Researcher: The site on this phage PVL protein mixes greasy and polar groups across strands and a neighbouring helical stretch. How can a nanobody cover the first kind while compensating the second for the water they lose?

The target is: MVKIKTIKKMNLPELIQWGWDNEAIGRFEGDKGSLVLFDANSWVISNKFVCSEEFFEVEFEEEITEDTKIANLVQVYKEDNNTFVSAWTSDTIEEINALTKRNGCSSIAFYMLNDDLSMTLIWRNGEIVG

The starting nanobody is: QVKLQESGGGLVQPGGSLRLSCASSVPLSSINNLGWYRQAPGKQRELVAGILAGVIPLYADSVKGRFTISRDDAKNTVFLQMNSLTTEDTAVYYCNAQQIRSGEFLHYWGQGTQVTVSS

Predicted structure:
């Protein structure tokens, strides 16, 4: 199953609740210089006092669906007997398929363009892959 | 309306090189996706190389390392440099431009230029 990374900003209470719920281990740096550590026993410590206005960025992994907004998609689609390739930014497979169908075309495949410029097949012939 | 004109095709021996050009009647910045396609006799038209989202080159596996797509925005022209040609590269090569305007897919093709690789 192909997964995508997303980022959410959390204040300290949100970070602690998330970390305990997910058994997080490691360090999280806030935007005001705090370093919050979760250890292997779910104990939490900070290197300094943390104010209520400090935020921490937490990276999530989630499974891709047709409704997932993806930064860069490469679409392979068909019009009559011709096959085309197109790129899309910050769109969902569902929105692109709706537009494609409205134009009398059909999608064959979608690839996600990764940060290293490699491509990962994520959808083929109507279904998310994997 | 986008008009595309290919040039640079011809007869070349195996191992030789050709450079195809595609002149556009509009600025390349107004085109969402640009590409070169080819059709050999008795075969379906296939993608050879594309420039996606204006900057990302994409190549068919059969031409990787031998062909290079590029663009010159000042001349409104897309190029395909073809090196180490083989007889299997013989085909009509077409330039394609895709525009997406107000939810409408607009496709434009050139007339094609013949490339023949033969001894």
């Amino acid at each position: 199953m192909v997964k995508i990374k997303t980022i959410k900003k959390m204040n300290l209470p949100e970070l602690i609740q998330w970390g305990w719920d997910n058994e997080a281990i490691g360090r999280f740096e806030g935007d005001k210089g705090s370093l919050v550590l979760f250890d292997a026993n779910s104990w939490v410590i900070s290197n300094k006092f943390v104010c209520s206005e400090e935020f921490f960025e937490v990276e999530f992994e989630e499974e891709i669906t047709e409704d997932t907004k993806i930064a860069n998609l490469v679409q392979v689609y068909k019009e009559d007997n011709n096959t085309f390739v197109s790129a899309w930014t910050s769109d969902t497979i569902e929105e692109i398929n709706a537009l494609t169908k409205r134009n009398g075309c059909s999608s064959i495949a979608f690839y996600m363009l990764n940060d290293d410029l490699s491509m990962t097949l994520i959808w083929r012939n109507g279904e998310i892959v994997g | 309306q986008v008009k595309l004109q290919e040039s640079g095709g011809g007869l070349v021996q195996p191992g030789g090189s050709l450079r195809l050009s595609c002149a556009s009647s509009v600025p390349l910045s107004s085109i969402n996706n640009l590409g070169w396609y080819r059709q050999a006799p008795g075969k379906q038209r296939e993608l050879v190389a594309g420039i996606l989202a204006g900057v990302i080159p994409l190549y068919a596996d059969s031409v990787k390392g031998r062909f290079t797509i590029s663009r010159d925005d000042a001349k409104n022209t897309v190029f395909l440099q073809m090196n180490s040609l083989t007889t299997e590269d013989t085909a009509v090569y077409y330039c394609n431009a895709q525009q997406i305007r107000s939810g409408e897919f607009l496709h434009y093709w050139g007339q094609g230029t013949q490339v023949t690789v033969s001894s």

Modeller: We can approach that through edits to the template, meaning the best design so far. All the structures and effects here are computed predictions, judged at the interface, rather than measurements. Numbering runs sequentially along each chain, not by an antibody scheme, and edited residues always belong to the binder.

Researcher: The starting template has no reliable docking position, so its contacts are unknown. Is L58→F in CDR2, with Q98→R and F105→W in CDR3, neutral for binding?

Modeller: No, it is predicted to be detrimental. The larger side chains bring no settled placement, so contacts cannot explain the decline.

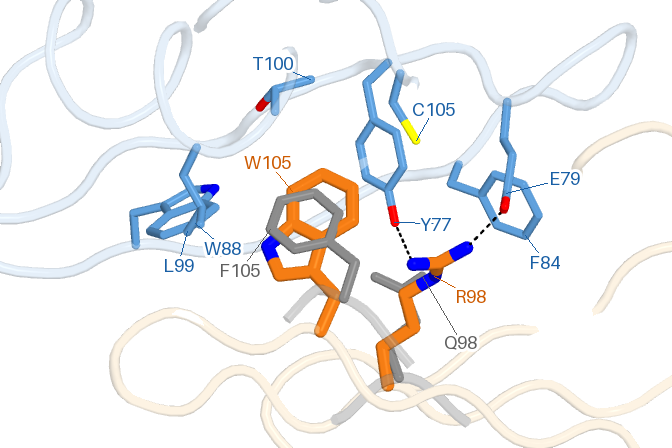
F105→W and Q98→R near target Y77, F84 and W88, with old side chains gray, new ones orange and target residues blue. These views use one predicted model apiece and draw its polar contacts as dashes; the text goes by what most predictions agree on, which may be fewer bonds.

Researcher: Do E104→Y and F105→V, both in CDR3, disrupt association?

Modeller: Yes, predicted association suffers. The aromatic ring moves one position earlier in the loop, but the docking remains too uncertain to interpret.

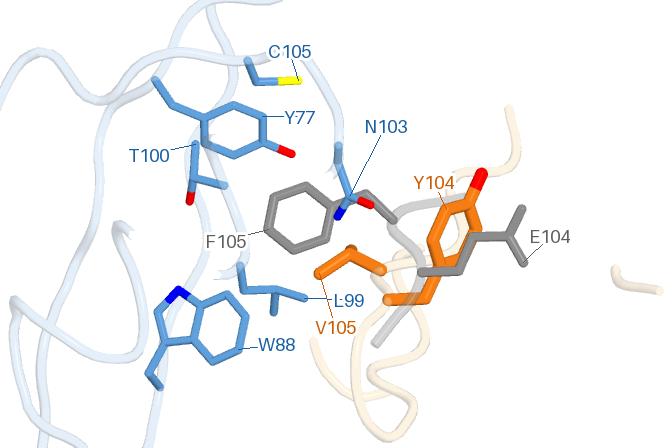
F105→V and E104→Y near target Y77, W88 and N103.

Researcher: We are choosing what to keep. Should L52→F in CDR2, with E104→N and F105→R, bind worse than the template?

Modeller: Yes, it is expected to bind worse. The edits make CDR3 more positive and give no dependable pose. The starting design remains the template.

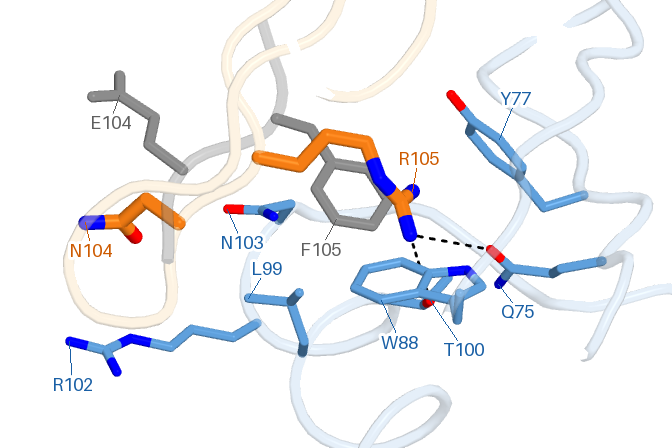
F105→R and E104→N near target Y77, W88 and R102.

Researcher: Do N33→E in CDR1 and Q98→N in CDR3, again with no known contacts, make a weaker or stronger partner?

Modeller: Much stronger in the prediction, and this becomes the template. A defined pose appears: E33 rests against target S86 and hydrogen-bonds to the backbone of target A87, while N98 hydrogen-bonds to target Y77. Glutamate reaches farther than asparagine and may anchor the binder to that strand, though the two edits share the credit.

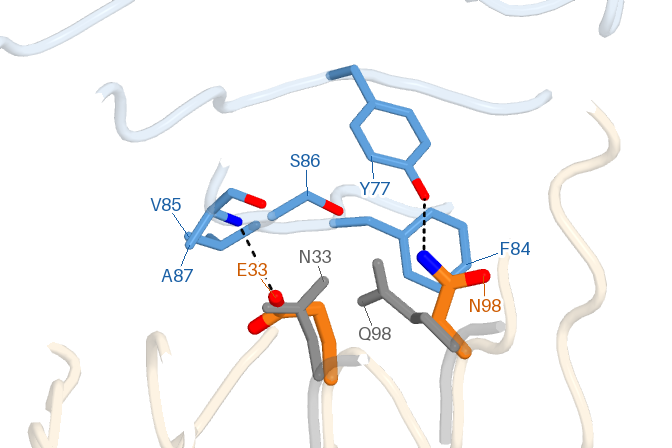
N33→E and Q98→N beside target Y77, S86 and A87.

Researcher: Binder A53 grazes target A87, and L58 lies against target V85. F105 nestles among target Y77, W88, L99, T100 and N103, its backbone bonding to that asparagine. Which way do A53→S, L58→S and F105→R move binding?

Modeller: Sharply downward, by prediction, and the pose becomes unreliable. All three trade nonpolar side chains for polar ones. Placing a charge in the largely hydrophobic pocket around binder position 105 is a plausible cause.

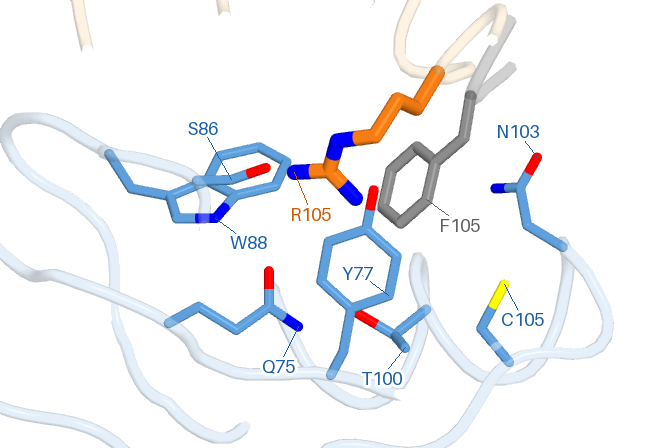
F105→R near target Y77, W88 and T100, with the variant laid onto the earlier pose.

Researcher: My budget covers only improvements. In CDR2, L52 contacts target V74, V85 and S86, while I56 brushes target L113 and L117. Does L52→G with I56→P qualify?

Modeller: It doesn't; predicted binding falls steeply and no clear docking survives. Glycine removes the side chain covering the target's valines, and proline constrains the backbone, so either could unsettle the loop.

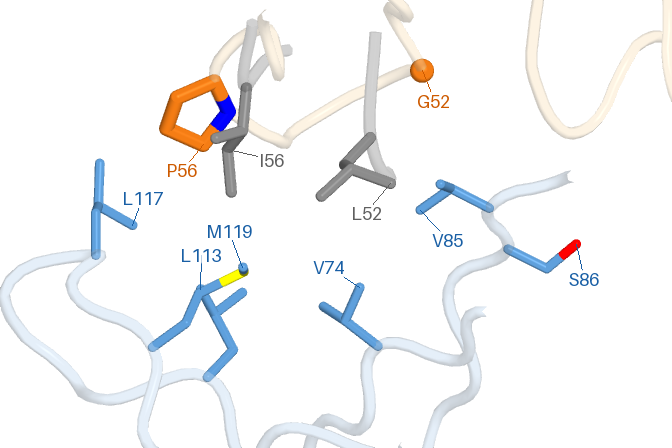
I56→P and L52→G near target V74, V85 and L117, with the variant laid onto the earlier pose.

Researcher: Is L52→A with G103→Y neutral? The leucine covers that same patch, and binder G103, in CDR3, makes a backbone hydrogen bond to target N103.

Modeller: No, it is predicted to be very detrimental, again without a trustworthy pose. Alanine may be too short to reach the valines, and tyrosine may disfavor a turn that glycine permits.

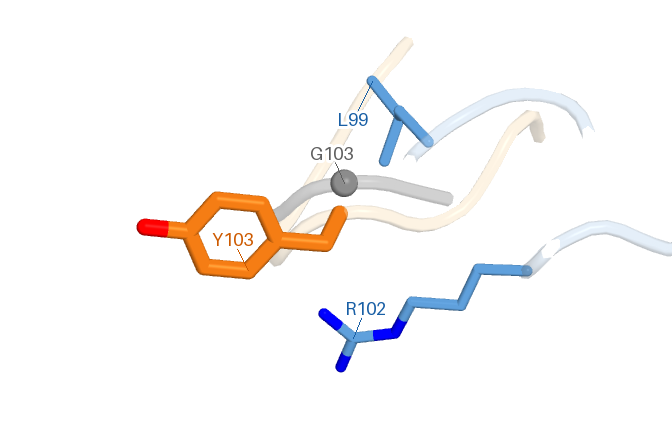
G103→Y near target L99 and R102.

Researcher: Binder I56 only skims target L113 and L117, and R101 in CDR3 has no lasting contact. Do I56→V and R101→L disrupt association?

Modeller: No, predicted association improves, and both edits enter the template. Neither new residue touches the target consistently, so the contacts leave this gain unexplained.

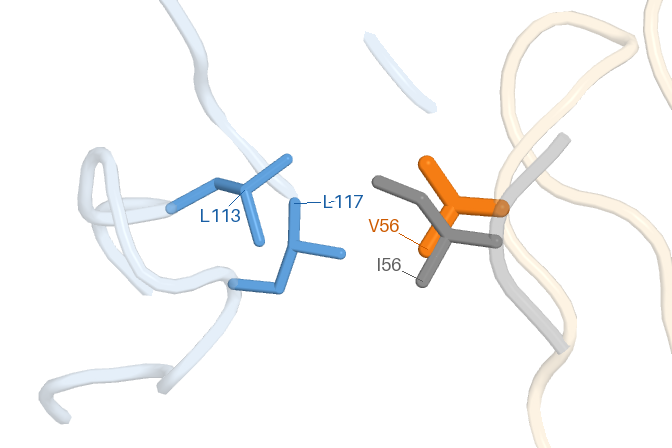
I56→V beside target L113 and L117.

Researcher: Binder E33 holds target S86 and A87, G103 bonds to target N103, and F105 fills its pocket. Should E33→L, G103→R and F105→Q bind worse?

Modeller: Yes, far worse in the model, despite new contacts. R103 forms salt bridges with target D91 and E95, Q105 hydrogen-bonds to target Q75 and S86, and L33 lies against target V85 and S86. However, the bonds to target A87 and N103 disappear. Binder Y37 switches its backbone partner from target T83 to V85, and binder H107 releases target E79. The binder seems to shift into an arrangement whose polar gains cannot repay the lost anchors.

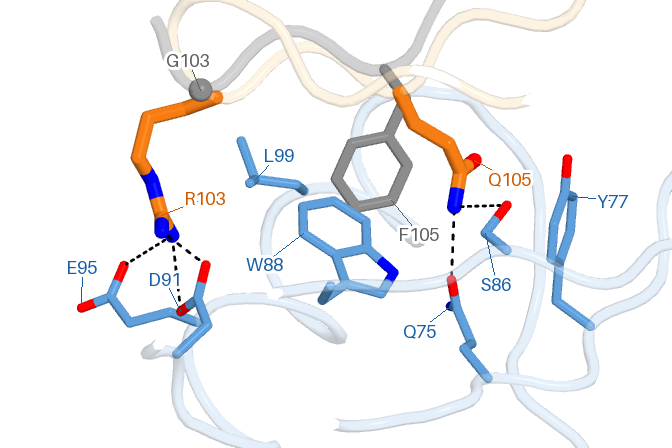
F105→Q and G103→R near target Q75, D91 and E95, with the old binder laid onto the new pose.

Researcher: What about A53→S, at the light contact with target A87, together with F105→L in the pocket? Weaker or stronger?

Modeller: Much weaker, the prediction suggests. S53 still grazes target A87. L105 keeps target Y77, L99 and N103 but loses W88 and T100, while binder L47 picks up target V85. Being greasy is probably insufficient here: leucine lacks the broad, flat ring that spans the pocket.

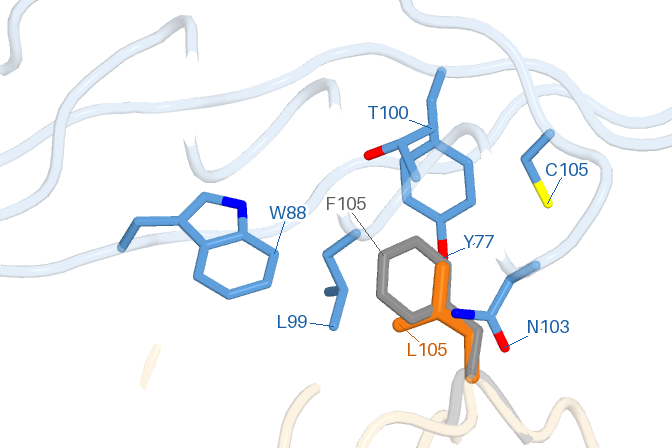
F105→L among target Y77, W88, L99 and T100.

Researcher: Binder A53 and E104 make only glancing contact with target A87 and N103, respectively. In what direction do A53→L and E104→R move binding?

Modeller: Predicted binding stays about level, so the template stands. L53 sits more fully against target A87, and binder L47 meets target V85, without evident benefit. R104 remains peripheral, which may be why the charge reversal is tolerated.

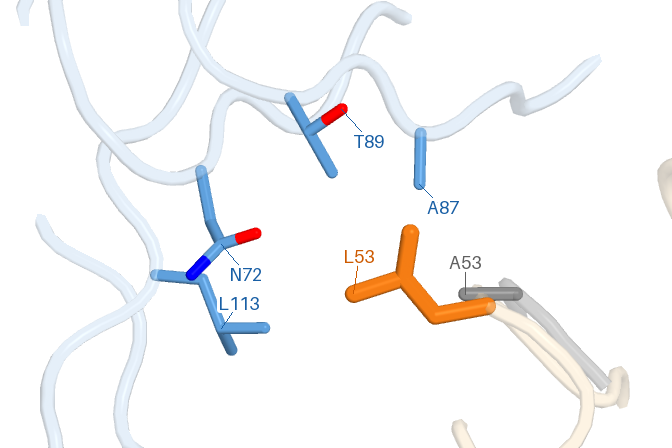
A53→L near target N72, A87 and T89.

Researcher: S30 in CDR1 has no persistent contact, and L58 rests on target V85. Does S30→I with L58→I earn a place in my budget?

Modeller: It doesn't; computed binding is essentially flat. I30 stays clear of the target, and I58 covers the same valine, as one might expect from a similarly sized hydrocarbon.

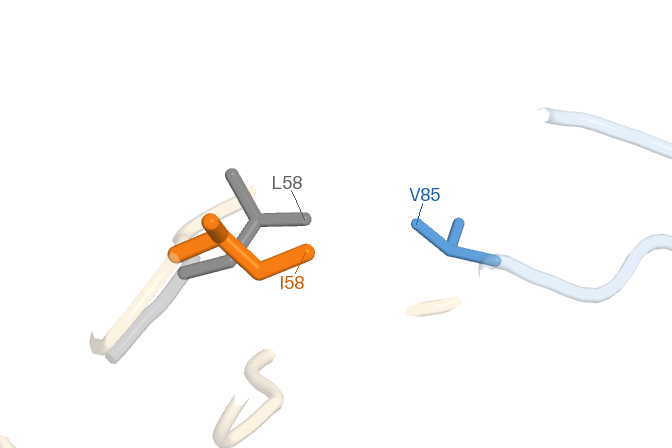
L58→I beside target V85.

Researcher: Binder E33 grips target S86 and A87, N98 now leans on target F84, and I100 in CDR3 meets target W88. Is E33→N with N98→Q and I100→F neutral?

Modeller: No, it is predicted to be strongly detrimental, and the docking turns uncertain. Two edits restore the starting residues, plausibly undoing the anchoring, although the bulkier F100 could also crowd the target's tryptophan.

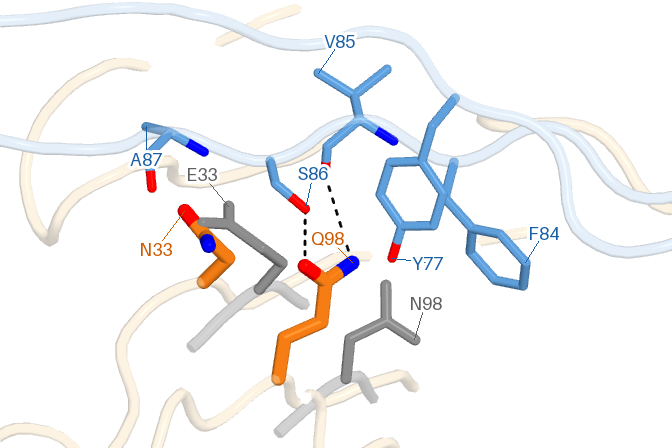
N98→Q and E33→N near target Y77, F84, S86 and A87.

Researcher: V55 in CDR2 makes no regular contact, L58 touches target V85, and N98 touches target F84. Do V55→S, L58→I and N98→Q disrupt association?

Modeller: No, predicted association is largely unaffected, and the template stays. S55 remains free and I58 keeps its contact. Q98 retains target F84 and adds hydrogen bonds to target Y77, S86 and the V85 backbone, which may merely replace bonds to water. Since glutamine is tolerated here, binder position 33 looks the likelier source of the earlier large gain.

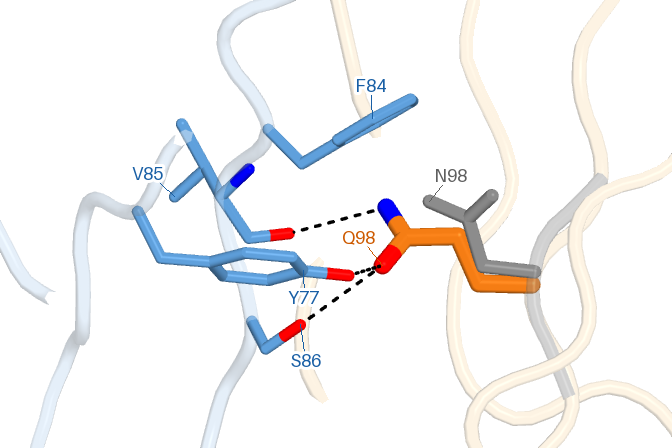
N98→Q among target Y77, F84, V85 and S86.

Researcher: In CDR2, L52 covers target V74 and V85, A53 skims target A87, and V55 is free. Should L52→I, A53→L and V55→T bind worse than the template?

Modeller: No, it is expected to bind better, and all three are carried forward. I52 lies against target V74 and A87, L53 reaches target N72 and A87, and T55 stays free. Binder E33 also gains a hydrogen bond to target S86. The loop may fit the strands more snugly. A53→L brought no gain in its earlier pairing, so any benefit from it may depend on its neighbours.

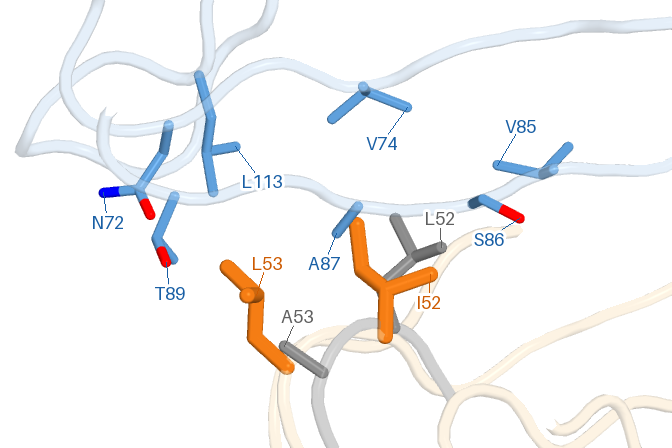
L52→I and A53→L near target N72, V74 and A87.

Researcher: In this template, L58 contacts target M119, E104 brushes target N103, and G54 in CDR2 has no stable partner. Do G54→E, L58→I and E104→R make it weaker or stronger?

Modeller: Apparently neither, going by the prediction, so they are not kept. I58 meets target V85 instead, swapping one nonpolar contact for another. E54 and R104 hardly engage the target, so their charges probably remain in water.

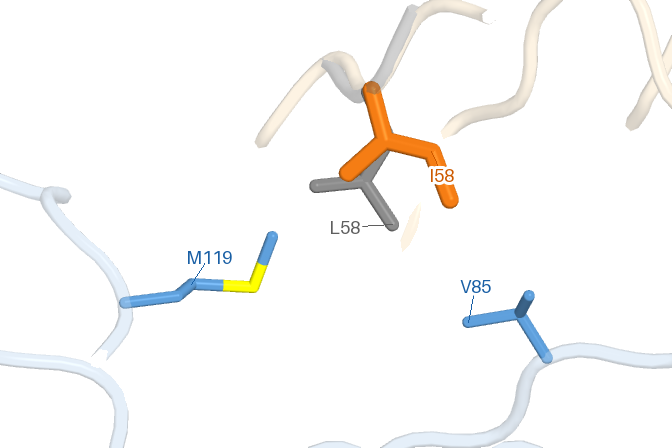
L58→I near target V85 and M119.

Researcher: Binder E33 bonds to target S86 and the A87 backbone, and F105 occupies the pocket lined by target Y77, W88, L99, T100 and N103. Which way do E33→N and F105→Y move binding?

Modeller: Far downward, as modelled. Y105 keeps the pocket contacts and adds a hydrogen bond to target T100. N33 holds target S86 but loses the A87 backbone. Binder Y37 also releases target T83, and binder H107 loses target Y77 and E79. The shorter asparagine may fail as an anchor, or the added hydroxyl may displace the loop; this pairing cannot separate them.

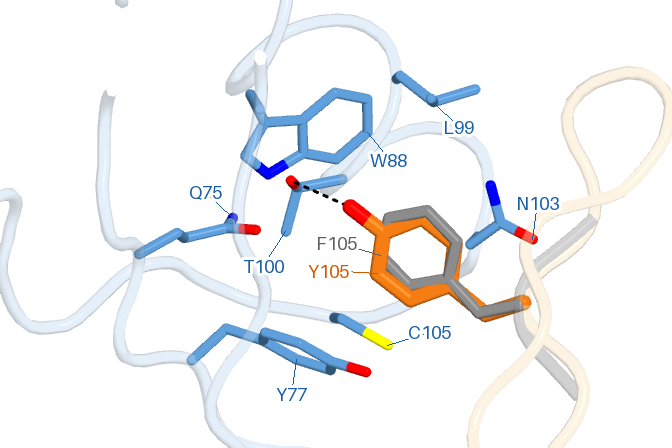
F105→Y among target Y77, W88, T100 and N103.

Researcher: Which design is best overall, and what does this target want?

Modeller: The best carries N33→E, L52→I, A53→L, V55→T, I56→V, Q98→N and R101→L. It has a confidently modelled interface and is predicted to bind far better than the start.

Its sequence is: QVKLQESGGGLVQPGGSLRLSCASSVPLSSINELGWYRQAPGKQRELVAGIILGTVPLYADSVKGRFTISRDDAKNTVFLQMNSLTTEDTAVYYCNANQILSGEFLHYWGQGTQVTVSS

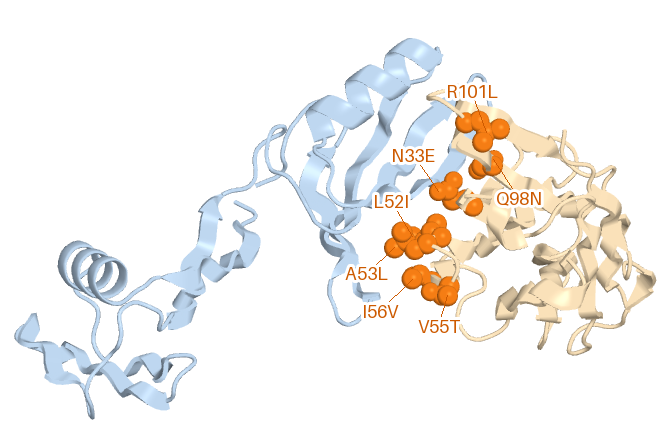
The whole final complex, with the target pale blue, the binder pale orange and side chains that differ from the start as orange spheres.

Modeller: The predictions favor glutamate at binder position 33, reaching target S86 and the A87 backbone, and phenylalanine at 105, in the pocket around target Y77 and W88. They favor branched hydrophobic residues at binder positions 52 and 53, over target V74, A87 and N72, and keeping glycine at 103 beside the helix.

Around these, binder V56, L58 and I100 cover target L117, M119 and W88, and H107 bonds to target Y77 and E79. The framework contributes too, with binder Y37 bonding to the target's T83 backbone, and L47 and W109 resting on target V85 and F84.

Binder positions 30, 54, 55 and 104 appear tolerant, and 98 accepts either amide. The predictions argue against shrinking 52, replacing E33 or F105, or giving up their contacts for new polar bonds, although those edits always come in combination, which leaves their individual costs uncertain.